Mutational analysis of a minibinder against a Pvc16 N-terminal domain-containing protein

The target was a Pvc16 N-terminal domain-containing protein from Pseudomonadota, and the sequence used may represent just one of its domains. The site combined the N-terminal helix with neighbouring strands and loops, and the binder was a helical protein of 94 residues. All structures and changes in binding described here were computed, not measured.

Target sequence: MSDFKAIAAVTETLKALLEQELPGLAVEVLKSPVELGGVAPKVSLYLYRVEHNAFASNLDWQALTESRLVAPPFGLNLHYLVTPYGPDELETQRTLGEVMRVFHENALLRQDHAALALPLSDMTEELRIVPRTLPLGDMLDLWRGFEKAAYRLSTTYEVSTVLIDSRVTRTVRRVQERVLDVSPRR

Starting binder sequence: SIKKKLDKKEMNLMTLVVNVIVAMAKQFGGDKKEEDIEFLKNVIKDFLEETVGIEVDEDATLEEALDILIEVAKEQGDEEIEYLVKKEKKKLLQ

Modelled complex:
Amino acid sequence: MSDFKAIAAVTETLKALLEQELPGLAVEVLKSPVELGGVAPKVSLYLYRVEHNAFASNLDWQALTESRLVAPPFGLNLHYLVTPYGPDELETQRTLGEVMRVFHENALLRQDHAALALPLSDMTEELRIVPRTLPLGDMLDLWRGFEKAAYRLSTTYEVSTVLIDSRVTRTVRRVQERVLDVSPRR
Amino acid sequence: SIKKKLDKKEMNLMTLVVNVIVAMAKQFGGDKKEEDIEFLKNVIKDFLEETVGIEVDEDATLEEALDILIEVAKEQGDEEIEYLVKKEKKKLLQ
């Protein structure tokens, strides 16, 4: 699975989970939080931090064939800012509470989970939806970075850990063949 | 190149790519790791190939991938995405 497909799959899963569990809620993936109008409840799902760590996988290279190795998988942790919108503050607060309840009730999504919109990768056994309360200063700094939005009631979640198959391979020699042609084919 | 009109789902995927670009540009600060640059390039390349249908050379640089994405945003008439990617490109290449 490509790195983009993994990010897209997680984001689509969160979107589908919320829309399936909260009928009538629109989930918007936005370039930055903006003030959304209208009377229908909405929530923005904004990816604000991506952590990847190939070293954290700590697995060794594995045999793909007798003459090729594949690099070990790496971990991906995705951080989302969740911002509710509605006709007034009470409805906005209620919408956020409902989103938080759904994520709490579905904090572990395994491949057989009915709420999954897309299959997980072969290497990912489950997704964890974890509340990650930012310190107030960090939250304010995040909102200060948005050019078109003023601070709004919001919360943050981390989805972890998505294991991504590496596409990096290396050619290895059979024992009876020793050559220096493992150098780049350039 | 092909001037494909992206539907709403495909535009949401482009927005997601832009979110990754913005997030990683902030995370780079002053210390850019080669693996982070390669990861971001691959995210953009995968989006361009899999969603837009533009083939990107395996040896393309991050700058080249960003330039293609900017052109796609311009072709879609999305001035906000075009602006954001240009802005973040400056940060990423400093």

Each mutant was built from, and compared with, the best design so far, termed the incumbent. Mutated residues belong to the binder, and the partners they touch belong to the target.

1. The first mutant was Val22→Asp/Phe39→His/Asp46→His/Tyr83→His. Val22 had grazed target Tyr46, and Phe39 had packed against Asp3, Val50, His52, Phe74 and Leu76. Asp46 had bonded to Ser2 and Arg167, while Tyr83 had rested on Glu147. If these mutations were made, binding was likely to be far poorer. No reliable complex emerged. Putting polar histidine into a largely hydrophobic patch and removing a salt bridge may both have contributed.

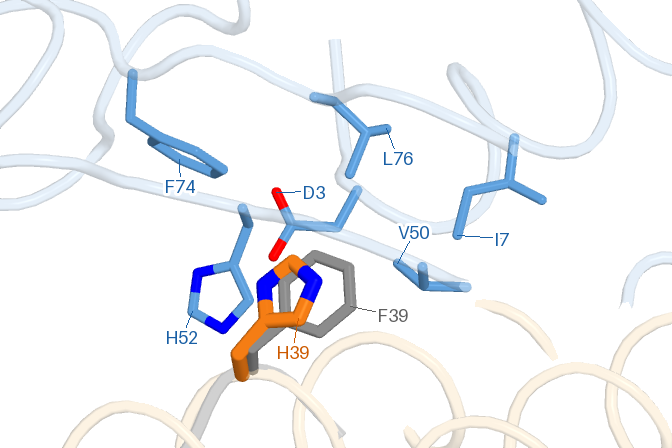
Phe39→His superposed on the earlier pose near Val50, His52, Phe74 and Leu76, with the old side chain gray, the new one orange and target residues blue. Throughout, dashed lines are the polar contacts of just the one model drawn; a bond that most other predictions lack is treated as absent in the text.

2. In Leu13→Val/Glu35→Thr/Asp36→Tyr/Ile81→Phe, the original leucine had packed on target Phe4 and the isoleucine on Lys31. Glu35 had brushed His52, to which Asp36 was hydrogen-bonded. The verdict was much weaker predicted binding, with no dependable placement. Valine may have fallen short of Phe4, or the new rings may have crowded the interface.

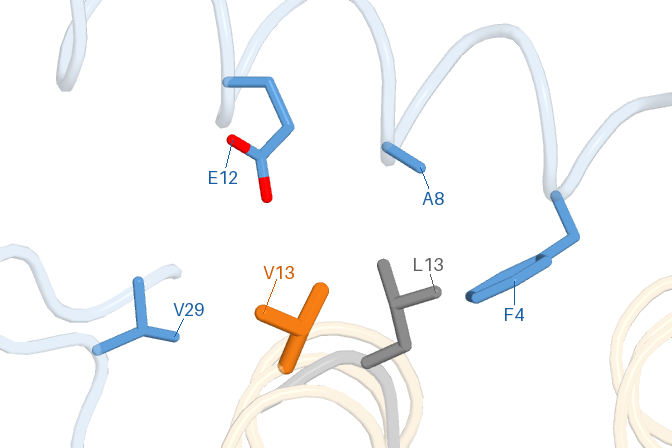
Leu13→Val superposed on the earlier pose, with target Phe4, Ala8 and Val29.

3. Leu16→Met/Phe47→Tyr replaced a leucine lying against target Ile7, Ala8, Thr11 and Leu47, and a ring touching Phe4. Following these mutations, predicted binding was greatly reduced. The tyrosine still met Phe4, but Met16 exchanged Ile7 and Leu47 for Val29. Despite gains elsewhere, binder Thr15 lost its packing on Val29 and Leu30, and Asn19 its packing on target Tyr46, suggesting that the first helix sat less snugly.

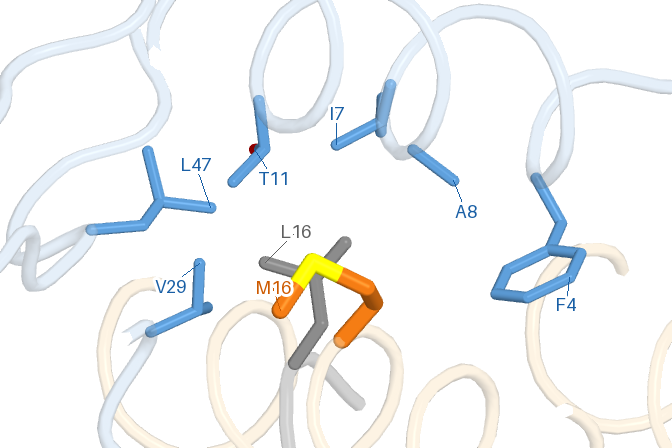
Leu16→Met among target Ile7, Ala8, Thr11, Val29 and Leu47.

4. Val17→Ile/Lys26→Arg/Asp46→Glu/Ile81→Ala altered residues packed on target Phe4 (Val17) and Lys31 (Ile81). Lys26 had only skimmed Leu142 and Gly145, whereas Asp46 had engaged Ser2 and Arg167. With these mutations, the modelled hold on the target tightened, and the mutant became the incumbent. Arg26 hydrogen-bonded to target Tyr46 and the Tyr48 backbone and packed on Leu142. Glu46 gave up Arg167 but kept Ser2 and reached the backbone of Phe4 and Lys5, where a carboxylate suits the exposed amides at the start of a helix. Ile17 and Ala81 retained their partners. The new hydrogen bonds plausibly helped, although no mutation was isolated.

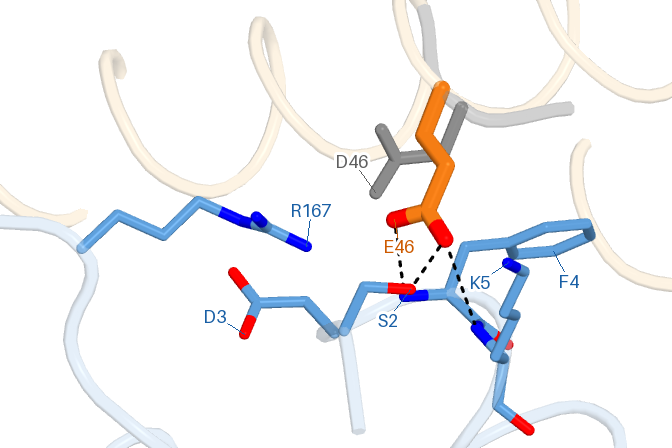
Asp46→Glu beside target Ser2, Phe4, Lys5 and Arg167.

5. Asp7→Asn/Arg26→Lys/Lys32→Leu/Ala81→Ser combined two loop positions lacking stable target contacts with Arg26, bonded to Tyr46 and Tyr48, and Ala81, packed on Lys31. Were these mutations made, binding was expected to be far poorer. Ser81 added a hydrogen bond to Lys31, but Lys26 merely grazed Leu142 and Gly145. The loss of arginine, whose guanidinium can bridge several acceptors, was the most apparent explanation.

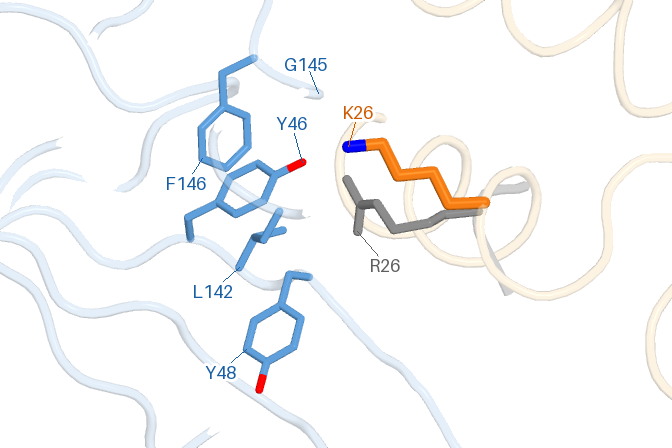
Arg26→Lys near target Tyr46, Tyr48, Leu142 and Gly145.

6. Leu16→Ile/Asn19→Asp/Gln27→Leu/Leu84→Asp changed leucines lying against the target's N-terminal helix and Lys31, respectively. Asn19 and Gln27 had hydrogen-bonded to the backbone of Leu30 and Val50. For this mutant, the prediction was much weaker binding, and no credible pose was found. Neither aspartate nor leucine can donate a side-chain hydrogen bond as an amide does, so both backbone links may have been lost.

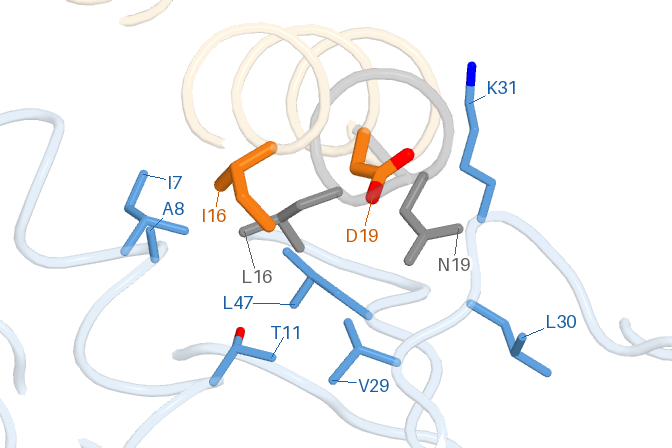
Leu16→Ile/Asn19→Asp with target Ile7, Ala8, Thr11 and Leu30.

7. Ile17→Ala/Phe28→Tyr shortened a side chain packed on target Phe4 and modified a loop residue with no persistent partner. Following these mutations, predicted binding was essentially unaltered, and the incumbent stayed. Ala17 still touched Phe4 and Tyr28 remained unengaged, suggesting that bulk at position 17 mattered little.

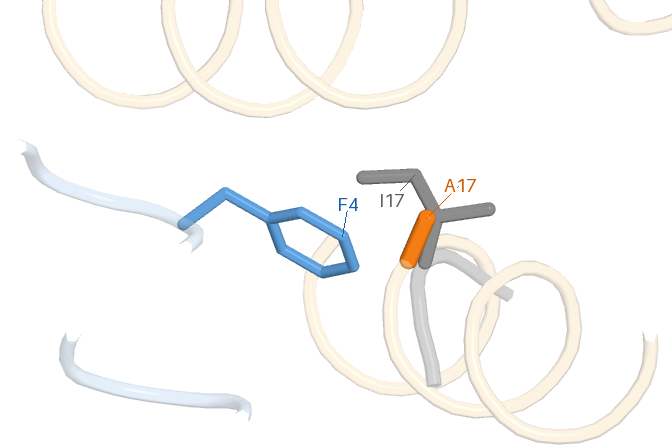
Ile17→Ala beside target Phe4.

8. In Leu13→Phe/Phe39→Tyr/Glu46→Arg/Ala81→Glu, Leu13 had touched target Phe4, Phe39 had occupied the patch around Val50 and Leu76, Glu46 had capped the N-terminal helix, and Ala81 had met Lys31. With these mutations, the computed hold loosened sharply, leaving no trustworthy complex. Arginine could not accept the capping hydrogen bonds, and the larger residues at 13 and 39 may have fitted badly.

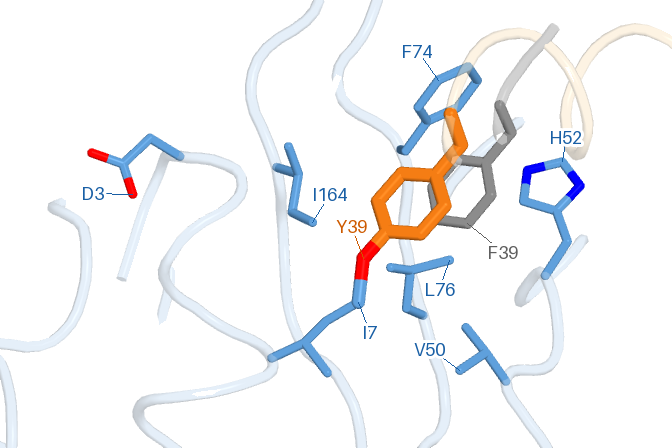
Phe39→Tyr among target Val50, His52, Phe74 and Leu76.

9. Ile17→Leu/Glu80→Arg concerned residues packed on target Phe4 and Lys31, respectively. If both were introduced, binding was likely to be comparable, so the incumbent was retained. Leu17 kept Phe4, and Arg80 formed a salt bridge with target Glu35. Binder Asn12 gained Leu30, while Thr15 lost Val29 and Lys31, and these changes may have cancelled out.

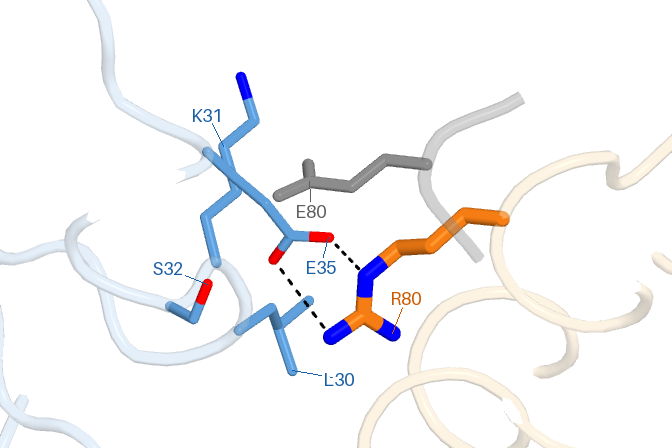
Glu80→Arg with target Lys31, Ser32 and Glu35.

10. Before Lys9→Glu/Leu13→Ile/Gln27→Leu/Leu84→Phe, Lys9 had lightly touched target Glu12, and the leucines had packed on Phe4 and Lys31. Gln27 had met Arg49 and bonded to the Val50 backbone. The outcome was far weaker predicted binding, without a reliable pose. Leucine at 27 again removed a hydrogen-bonding group, and Glu9 may have repelled Glu12.

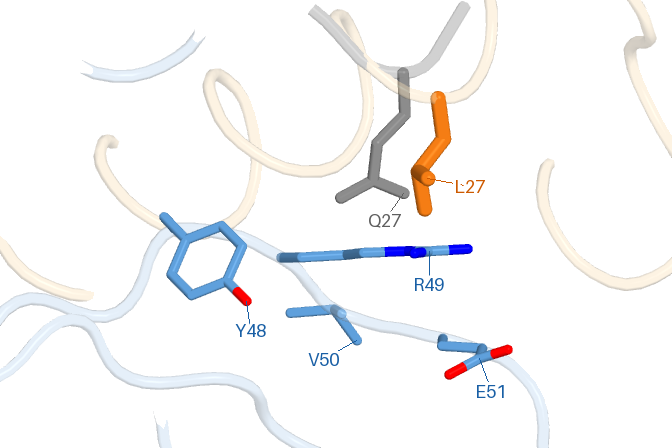
Gln27→Leu beside target Tyr48, Arg49 and Val50.

11. Glu35→Ser/Thr51→Val involved a residue that scarcely reached target His52 and another with no lasting contact. Following these mutations, modelled binding was about the same, and the incumbent stood. Ser35 brushed His52 and Val51 brushed Phe4, both apparently too peripheral to matter.

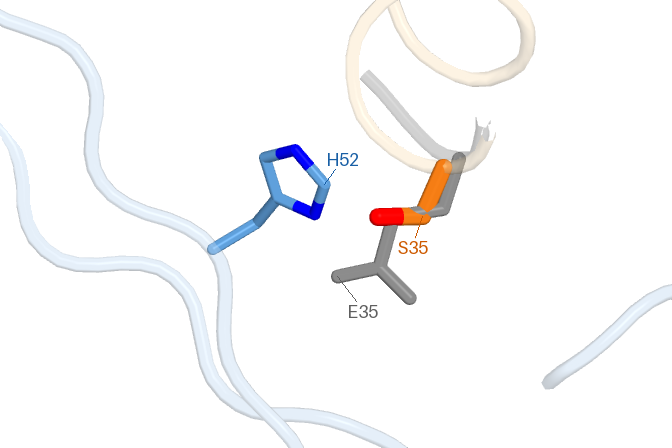
Glu35→Ser near target His52.

12. In Thr15→Leu/Glu35→Arg/Glu46→Asn/Glu50→Lys, Thr15 had packed on target Val29, Leu30 and Lys31, also bonding to the last. Glu35 had grazed His52, Glu46 had capped the helix, and Glu50 had paired with Lys5. With these mutations, the predicted hold loosened greatly, and the placement became uncertain. Trading three acidic residues for a neutral and two basic ones probably disfavoured the approach to the helix N-terminus and Lys5.

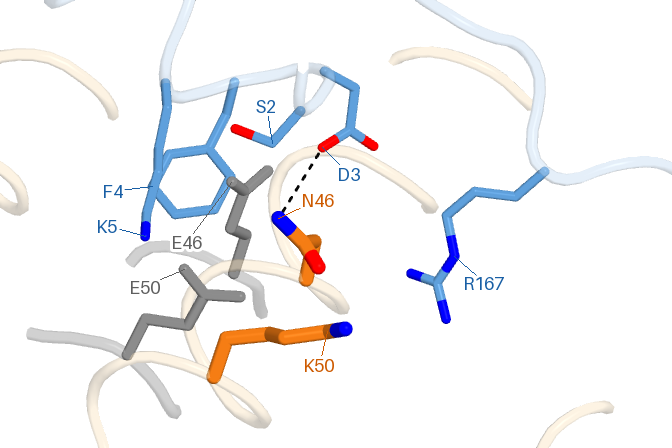
Glu46→Asn/Glu50→Lys with target Ser2, Phe4 and Lys5.

13. Leu16→Lys/Val43→Phe replaced two residues touching target Phe4, with Leu16 also contacting Ile7, Ala8 and Thr11. If this pair was introduced, binding was expected to be much poorer. No convincing complex was obtained, perhaps because a charge would be buried at 16 and a large ring forced against Phe4.

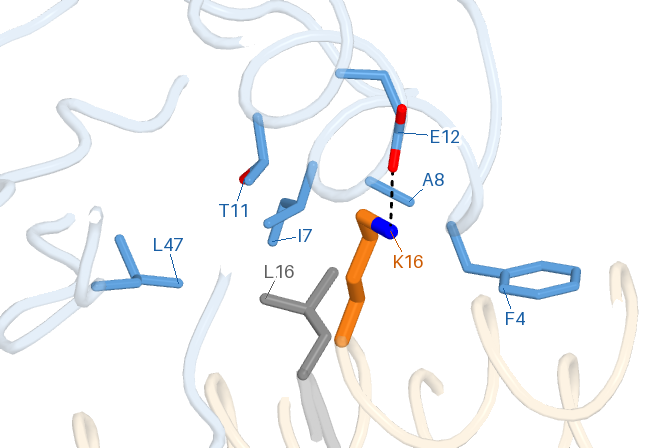
Leu16→Lys among target Phe4, Ile7, Ala8 and Thr11.

14. Leu16→Gln/Glu46→Arg altered the same leucine, together with the glutamate bonded to target Ser2 and the Phe4 and Lys5 backbone. Here the prediction was far weaker binding, again with no dependable pose. A polar amide in a nonpolar contact and a positive charge at the helix N-terminus were both plausible causes.

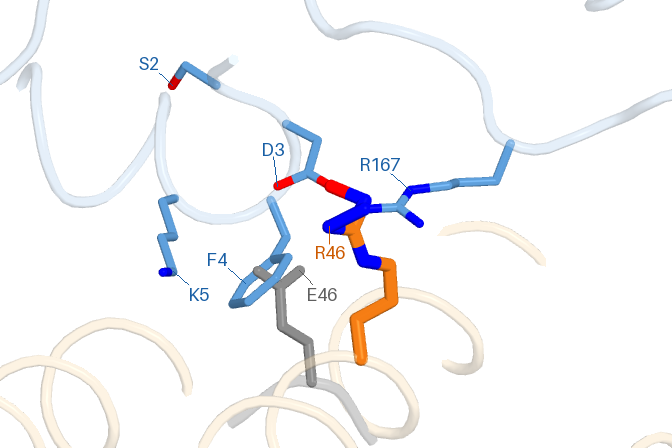
Glu46→Arg near target Ser2, Phe4, Lys5 and Arg167.

15. Glu35→Arg/Asp78→Ile changed a marginal neighbour of target His52 and a salt-bridge partner of Lys31. Following these mutations, predicted binding was reduced. Arg35 packed on His52 and binder Val43 gained Asp3, but Ile78 hardly reached Lys31, and Arg26 lost its bond to target Tyr46. The added packing seemingly did not repay the lost polar interactions.

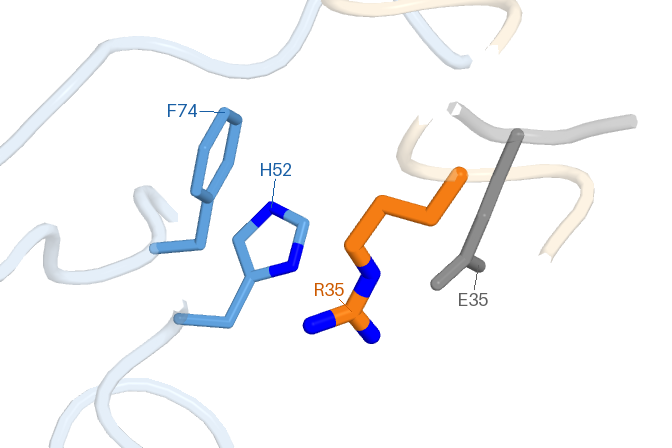
Glu35→Arg beside target His52 and Phe74.

16. In Asn12→Thr/Asp36→Gln, the asparagine had lacked a steady partner, and the aspartate by now only skimmed target His52. With these mutations, the modelled hold tightened, and this mutant became the incumbent. Thr12 packed on Val29, Gln36 made no stable contact, and binder Gln27 ceased packing on Arg49. The threonine methyl may have extended the hydrophobic interface, although the two mutations were not separated.

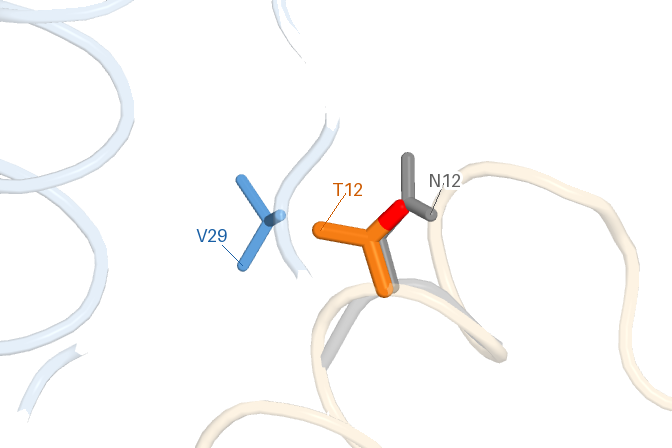
Asn12→Thr beside target Val29.

17. Leu16→Phe/Asn19→Asp replaced the leucine on target Phe4, Ala8 and Thr11, and the asparagine that bonded to the Leu30 backbone and packed on Tyr46. If these were introduced, binding was likely to be far poorer. No reliable pose was found. The ring may have been too large, and aspartate again lacked a hydrogen-bond donor.

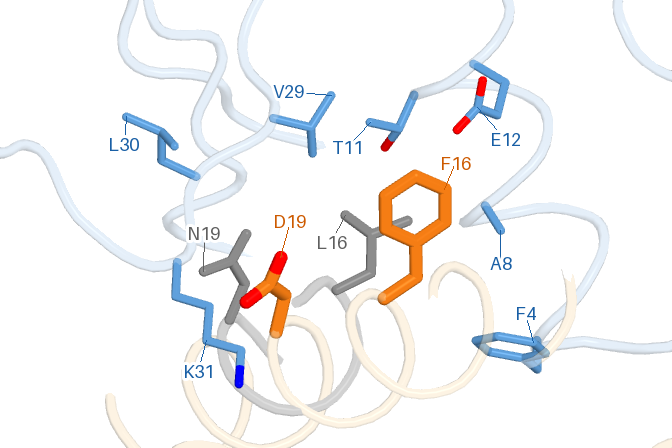
Leu16→Phe/Asn19→Asp with target Phe4, Ala8, Thr11 and Leu30.

18. In Asn19→Phe/Val20→Lys/Glu46→Lys/Phe47→Tyr, Asn19 had bonded to target Leu30, Val20 had packed on Ile7, Glu46 had capped the helix, and Phe47 had touched Phe4. The result was much weaker predicted binding and no credible placement. Two polar anchors were removed and a charge set against Ile7, any of which could have been responsible.

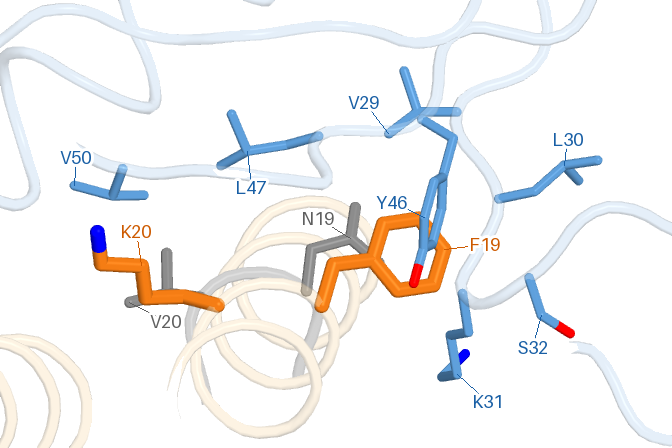
Asn19→Phe/Val20→Lys superposed on the earlier pose, with target Leu30, Tyr46, Leu47 and Val50.

The best design overall was mutant 16, which carried Asn12→Thr/Val17→Ile/Lys26→Arg/Asp36→Gln/Asp46→Glu/Ile81→Ala. It was predicted to bind better than the starting design, with a confidently modelled interface.

Final binder sequence: SIKKKLDKKEMTLMTLIVNVIVAMARQFGGDKKEEQIEFLKNVIKEFLEETVGIEVDEDATLEEALDILIEVAKEQGDEEAEYLVKKEKKKLLQ

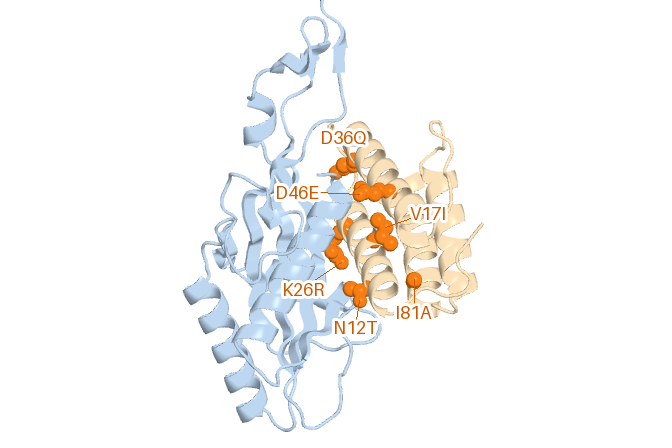
The final complex, with the target pale blue, the binder pale orange and side chains differing from the start as orange spheres.

Because mutations were always combined, preferences at single positions remained inferences. The predictions favoured a hydrophobic face, formed by binder Leu13, Leu16, Val20, Val43 and Phe47, against the target helix around Phe4 and Ile7, with Phe39 covering target Val50, His52 and Leu76. Every mutant that replaced Leu13, Leu16 or Phe39 fared far worse, whereas position 17 accepted small or large aliphatic residues.

Around this core, the predictions favoured amides at binder positions 19 and 27 for the target's strand backbone, arginine at 26 for target Tyr46 and Tyr48, and threonine at 12 against Val29. They also favoured acidic binder residues: Glu46 at the helix N-terminus, Glu50 opposite target Lys5 and Asp78 opposite Lys31. The changes to avoid, on this evidence, were added charge, polarity or bulk in the hydrophobic core, loss of the backbone-binding side chains, and neutral or basic replacements for those three acids.